# Nanobody substitutions against a Nif11 domain-containing protein

The target is a Nif11 domain-containing protein from Cyanophyceae.

Target sequence: MSSQVAQFHQQVLQDRTLVEQLRTAGNFQGFVHLTVKLGKEHGYNFTQREVETYVRRNMLTLIRQFS

Starting nanobody, numbered sequentially along the chain: QVKLQQSGGGLVQPGGSLRLSCAASESVDIDYRMGWYRQAPGNQRELVATIDTNGRTNYADSVKGRFTISRDNAKNTVYLQMNNLEPGDTAVYYCNLSLKLRRFEPFNYWGQGTQVTVSS

Backbone model:
């Protein structure tokens, strides 16, 4: 079963509004904070550390998606 | 997930040679700098050599002419050929992969480290 961060990531890819919101982040920490905030707004319960871990493990994929 | 696996290193006499390897677990299709840093006990980690996406190299003054960095793109691997080793080269050598991001600070991956000891 996928982590909540991975589940939110898939939801983001299906929602152009969420993609564009995340693209406004100006640095890594801003991106992480925004992801936690948007996740809570969409019913998820994951932490900053969980997002940081996910980003490190998936950095190349995320760069291609949010460049 | 990008992981860096180092190999090589060990004990060598002054004047000897060693070759370090660092393999990335997947190909990197964005701009990057990859290379080696080293850290002796009680010192800060220092740059040794780097190679970027375009094949441009950079060396610390202390190793110029003795060390050569190279890359095998088919294997996602960089190599550090270390010749004419001196006791002052004794350190833990760390592989680094630094991803160049357009909007963000560089994102770094580090290898586990390998000991190089040059016995006097």

Every structure and binding outcome here is computed rather than measured.

## Trial 1

Problem: The starting nanobody is our template, the running best. In CDR3, R103 hydrogen-bonds to the backbone of target R23 and A25, while F104 contacts target A25, G26, N27, F28 and F31. What do R103G and F104W do together?

Solution: Predicted binding is reduced, and no reliable pose emerges. Glycine cannot make side-chain hydrogen bonds and tryptophan adds bulk, so either could contribute.

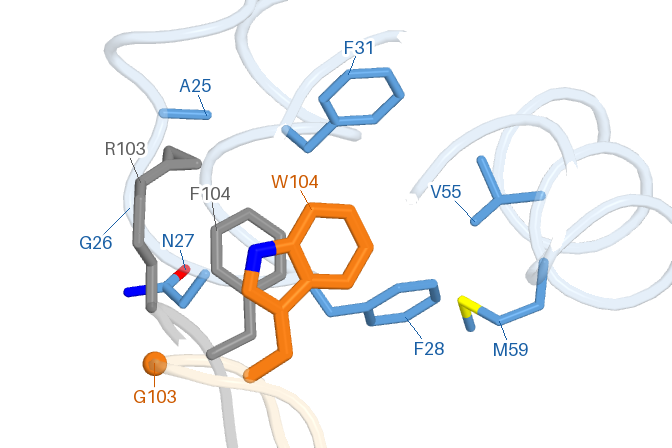
R103G and F104W near target A25, F28 and F31, with old side chains gray, new ones orange and the target blue. Each close-up shows one of several predicted models, with close polar atoms joined by dashes; the discussion ignores those that don't recur across predictions.

## Trial 2

Problem: CDR3's L99 only grazes target M59, L60 and I63. How does L99V fare?

Solution: It underperforms in silico, leaving the pose uncertain. Such light contacts do not readily explain the loss.

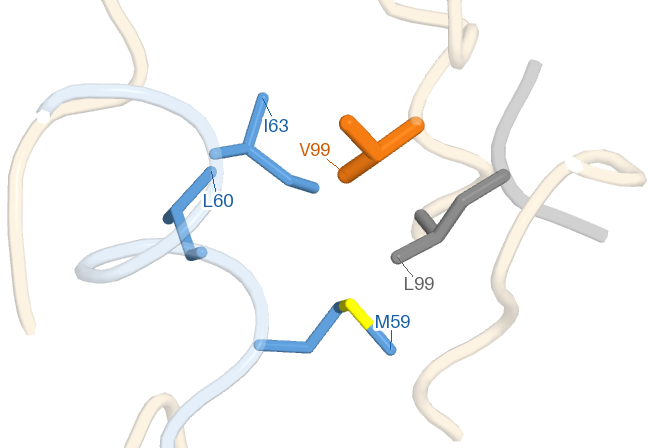
L99V beside target M59, L60 and I63.

## Trial 3

Problem: F104 lies against the target's A25–N27 loop, F28 and F31. What happens with F104I?

Solution: Predicted affinity is much lower, with no dependable pose. Branched isoleucine, though hydrophobic, probably cannot replace a flat ring beside two target phenylalanines.

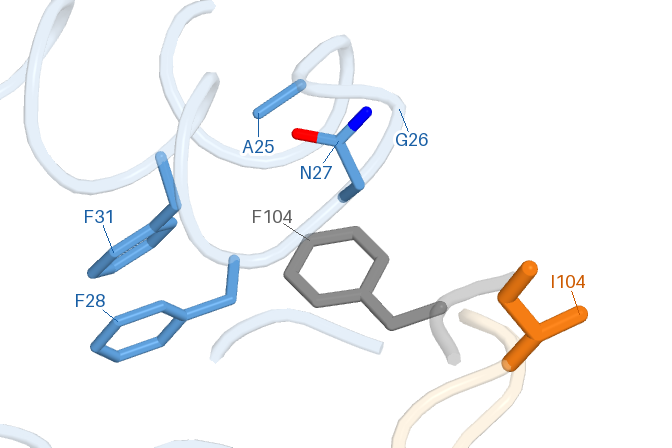
F104I with target A25–F28 and F31.

## Trial 4

Problem: CDR1's V28 touches target L60, and L99 brushes target M59, L60 and I63. What follows from V28I with L99Y?

Solution: Predicted binding is sharply reduced, and placement is uncertain. Both side chains grow and might crowd the target helix, but their effects cannot be separated.

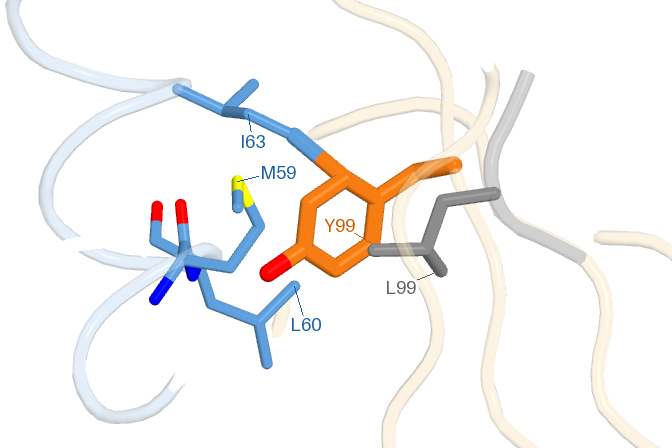
L99Y near target M59, L60 and I63.

## Trial 5

Problem: F104 contacts target A25–F28 and F31, while CDR3's Y109 hydrogen-bonds to the backbone of target R56. How does F104W with Y109G compare?

Solution: The pair underperforms in silico and yields no trustworthy pose. Losing tyrosine's hydrogen bond may matter, as may the larger ring at 104.

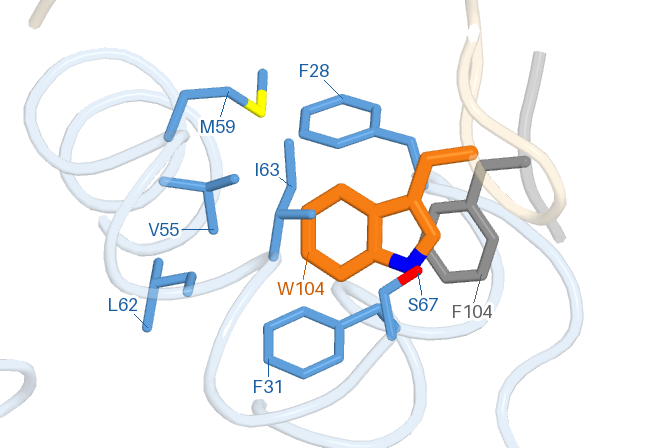
F104W with target F28, F31 and M59.

## Trial 6

Problem: What does F104W do alone, replacing the ring against target A25–F28 and F31?

Solution: Predicted affinity is lower, again without a reliable pose. Aromatic character is apparently insufficient, and the site may fit phenylalanine's size and shape better.

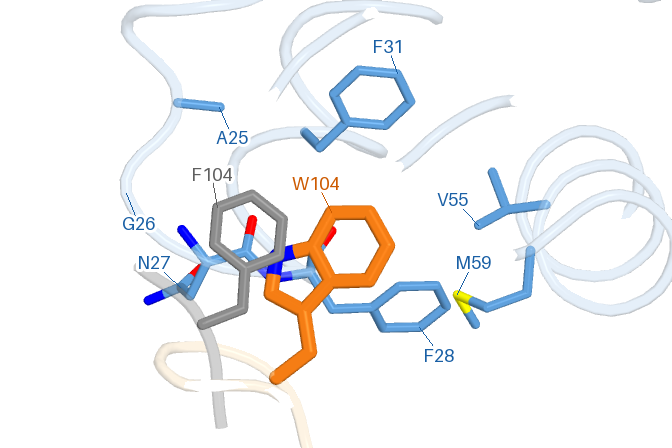
F104W beside target A25–F28 and F31.

## Trial 7

Problem: R103 hydrogen-bonds to the backbone of target R23 and A25, and CDR3's N108 uses its own backbone to bond with target R56. What comes of R103N with N108H?

Solution: Predicted binding is reduced, and the pose is unresolved. Asparagine may fall short of arginine's partners, though histidine could also disturb the loop.

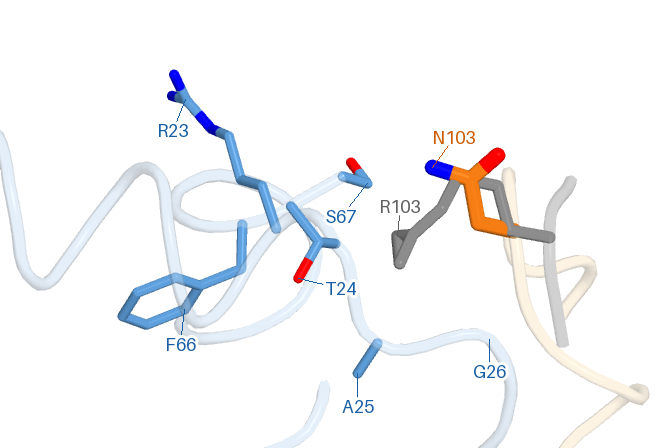
R103N near target R23 and A25.

## Trial 8

Problem: CDR3's R102 makes no steady contact with the target. What does R102L do?

Solution: Predicted affinity is much higher, and this becomes the template. L102 packs against target R23 and F66, probably because leucine suits an aromatic ring and arginine's aliphatic stem better than another positive charge does.

Elsewhere, L99 settles against target M59 and I63, and the backbone of binder S27 bonds to target R64. Hydrogen bonds from binder Q1 to target R57 and from R103 to target R23 disappear.

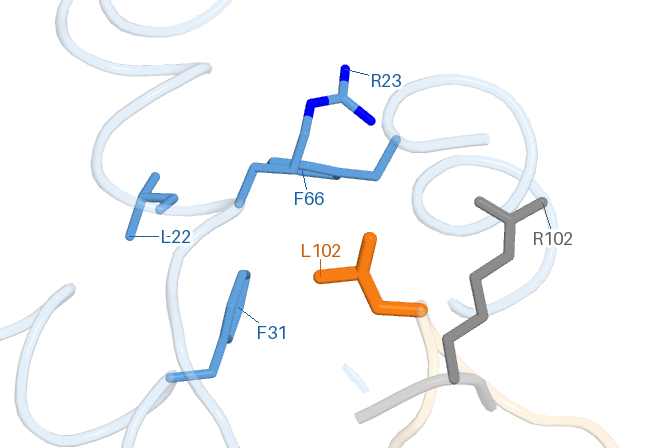
R102L with target L22, R23, F31 and F66.

## Trial 9

Problem: L102 touches target R23 and F66. Y109 rests on target R56 and M59, hydrogen-bonding to R56's backbone. What is the effect of L102I with Y109R?

Solution: The variant underperforms badly in silico, with no credible pose. Arginine may be repelled by target R56, and isoleucine's earlier branching may fit poorly; neither is isolated.

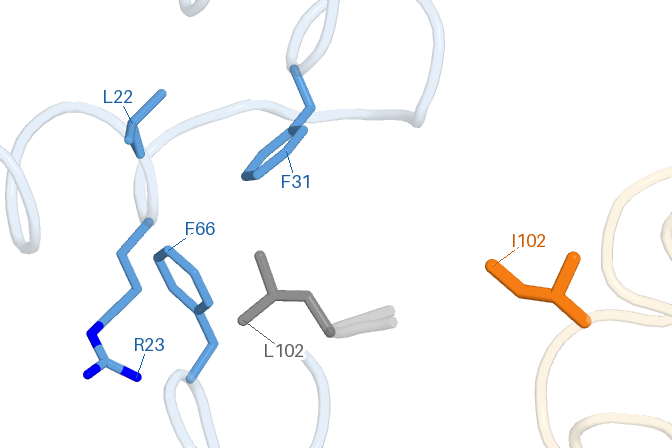
L102I near target R23, F31 and F66.

## Trial 10

Problem: Y109 offers target R56 and M59 a ring, and R56's backbone a hydrogen bond. How does Y109N perform?

Solution: Predicted binding is greatly reduced, and the pose is uncertain. Asparagine can hydrogen-bond but likely lacks tyrosine's reach and packing surface.

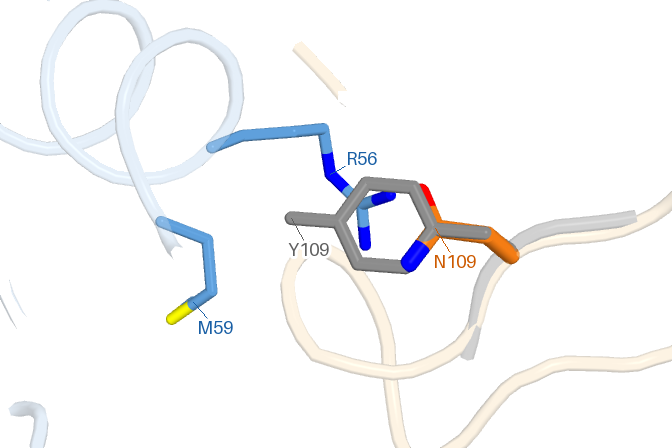
Y109N beside target R56 and M59.

## Trial 11

Problem: L102 contacts target R23 and F66, while R103 now only skims target R23 and A25. What about L102A with R103Y?

Solution: Predicted affinity is far lower, without a dependable pose. Alanine removes most of leucine's hydrophobic surface, a plausible cause, although tyrosine may contribute.

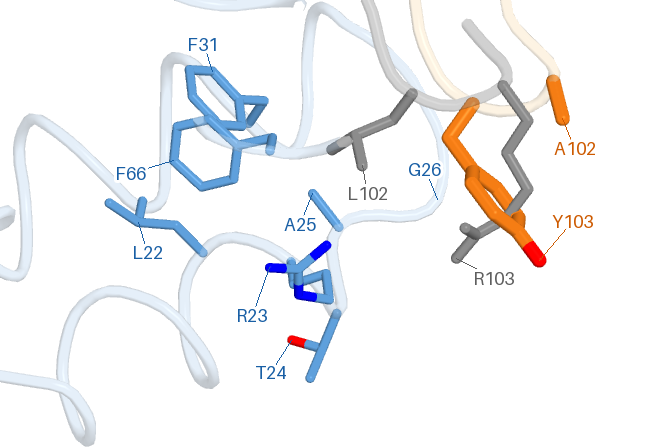
L102A and R103Y near target R23, A25 and F66.

## Trial 12

Problem: V28 sits against target L60. What does V28P bring?

Solution: It strongly underperforms in silico, and no convincing pose appears. Proline restricts the backbone and removes an amide hydrogen, which may distort CDR1.

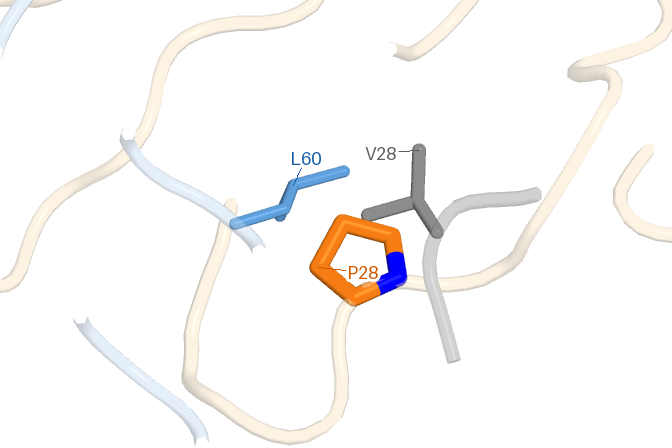
V28P beside target L60.

## Trial 13

Problem: CDR1's I30 packs against target L60 and I63, and CDR3's K100 barely reaches target I63. How do I30V and K100R fare together?

Solution: Predicted binding is improved, so both enter the template. V30 keeps only target I63, which R100 still just grazes. Binder Q1 regains its backbone hydrogen bond with target R57, while Y109 loses target M59. These contacts neither clearly explain the gain nor credit either substitution.

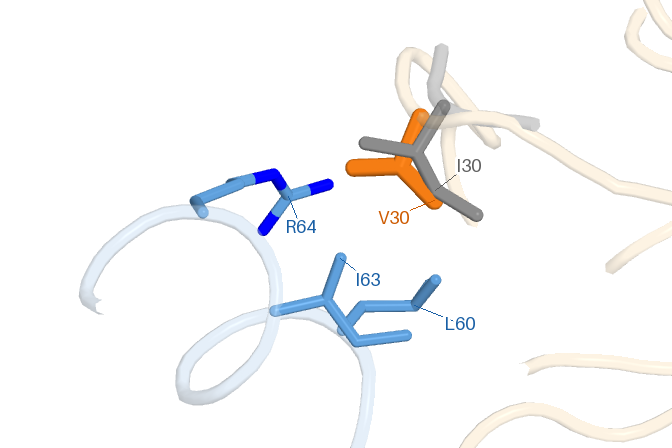
I30V with target L60, I63 and R64.

## Trial 14

Problem: The backbone of CDR1's S27 bonds to target R64, and CDR3's L101 nestles among target F31, L62, I63 and F66. What results from S27Y with L101Y?

Solution: Predicted affinity is much lower, and placement is unreliable. A large ring with a hydroxyl may not suit L101's hydrophobic niche, but S27Y could share responsibility.

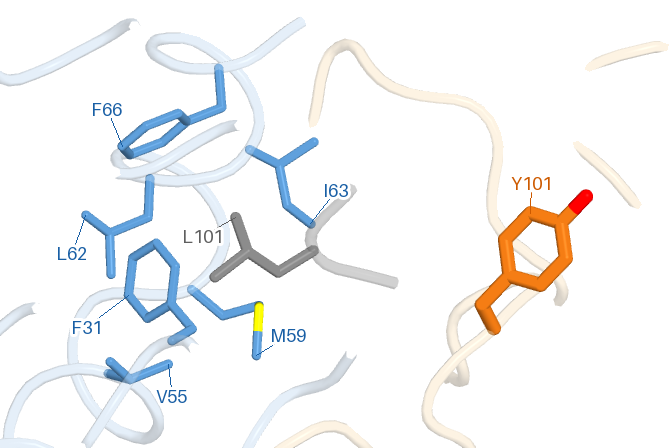
L101Y among target F31, L62, I63 and F66.

## Trial 15

Problem: CDR1's E26 touches target L60, and L101 contacts target F31, L62, I63 and F66. How does E26L with L101I compare?

Solution: Predicted binding is heavily reduced, with no trustworthy pose. The niche may need leucine's shape, or losing glutamate's charge may hurt near this arginine-rich helix.

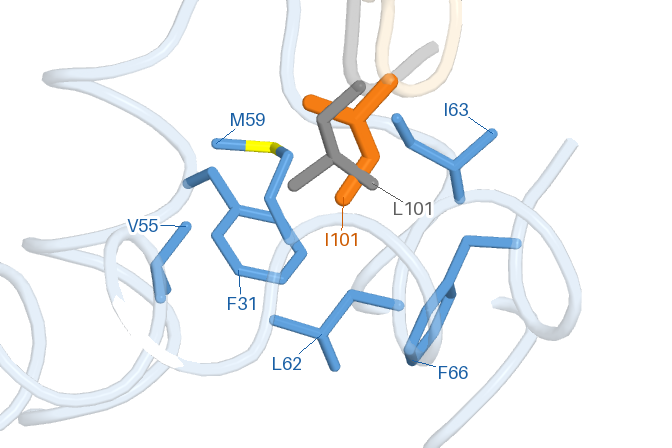
L101I with target F31, L62, I63 and F66.

## Trial 16

Problem: L102 now packs against target R23, F31 and F66. What happens with L102S?

Solution: This one underperforms in silico. S102 holds no steady contact and L101 loses target F66, although binder E105 gains packing and a hydrogen bond with target F28. Serine is probably too small and polar to cover the patch.

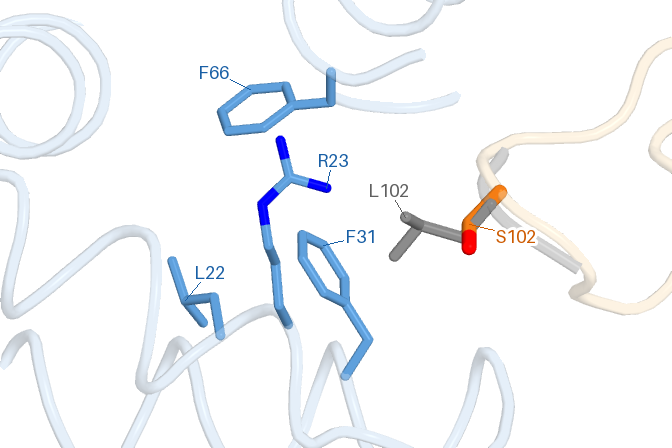
L102S near target R23, F31 and F66.

## Trial 17

Problem: L99 lies on target M59, L60 and I63, and L102 on target R23, F31 and F66. What do L99V and L102M do?

Solution: Predicted binding is essentially unchanged, and the template stays. M102 keeps all three partners, V99 keeps only target I63, and Y109 regains target M59. Flexible, hydrophobic methionine seems to stand in for leucine. L99V alone hurt in trial 2, so its cost may depend on context or be offset here.

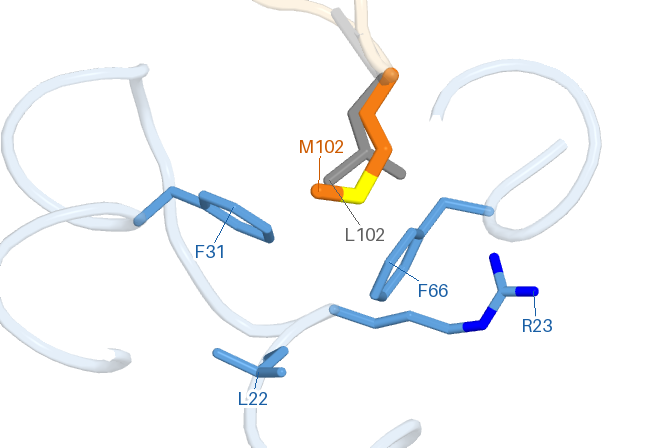
L102M beside target R23, F31 and F66.

## Trial 18

Problem: F104 contacts target A25–F28 and F31, while CDR3's F107 contacts target F28, R56 and M59. What follows from F104W with F107Y?

Solution: Predicted affinity is far lower. Both new rings keep the same partners, L101 loses target F31, and Y109 gains target M59. These small shifts hardly explain the drop. F104W was unfavorable alone, and tyrosine's hydroxyl may add a burial cost.

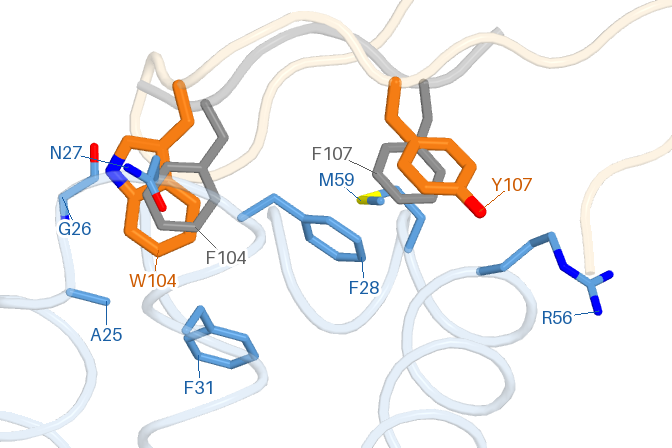
F104W and F107Y with target F28, F31, R56 and M59.

## Trial 19

Problem: V30 touches target I63, and F104 covers target A25–F28 and F31. What is the outcome of V30F with F104H?

Solution: Predicted binding is reduced. F30 reaches target L60, I63 and R64, while H104 loses target G26 but hydrogen-bonds to the backbone of target A25. L101 gains target M59, and E105 bonds to target F28's backbone. The added contacts may not repay a more polar ring at 104, though V30F could also be responsible.

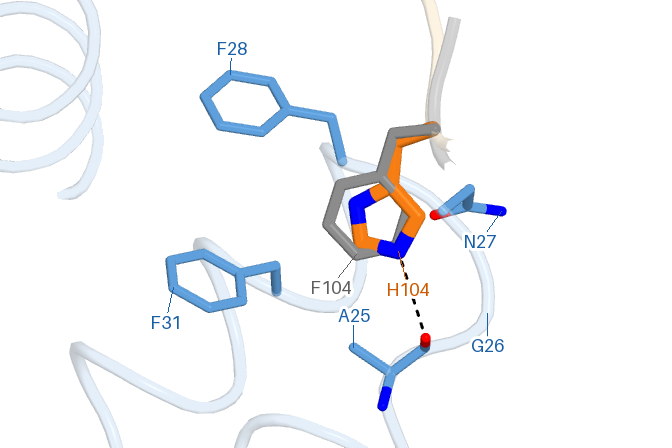
F104H with target A25–F28 and F31.

## What the target wants

The best design comes from trial 13 and carries I30V, K100R and R102L. It far outperforms the start in silico, with a confidently modelled interface.

Final sequence: QVKLQQSGGGLVQPGGSLRLSCAASESVDVDYRMGWYRQAPGNQRELVATIDTNGRTNYADSVKGRFTISRDNAKNTVYLQMNNLEPGDTAVYYCNLSLRLLRFEPFNYWGQGTQVTVSS

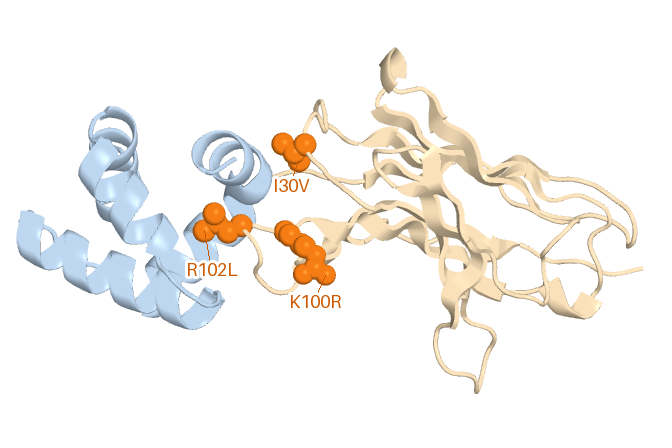
The final complex, with the target pale blue, the binder pale orange and side chains that differ from the start as orange spheres.

The predictions favor a hydrophobic CDR3. Position 102 prefers leucine, or possibly methionine, against target R23, F31 and F66. Beside it, L101 sits among target F31, L62, I63 and F66, and L99 covers target M59, L60 and I63. Phenylalanine suits 104, against target A25–F28 and F31, and tyrosine suits 109, at target R56. F107 spans target F28, R56 and M59, though it and L101 were only changed in pairs.

Around this core, the model places binder E26 on target L60 and V30 on target I63. Polar support comes from binder Q1 bonding to target R57, and from the S27 backbone and a D29 salt bridge at target R64.

The predictions argue against arginine or serine at 102, isoleucine or tryptophan at 104, asparagine at 109 and proline at 28. They favor side chains matched in shape and hydrophobicity over simply adding bulk or contacts.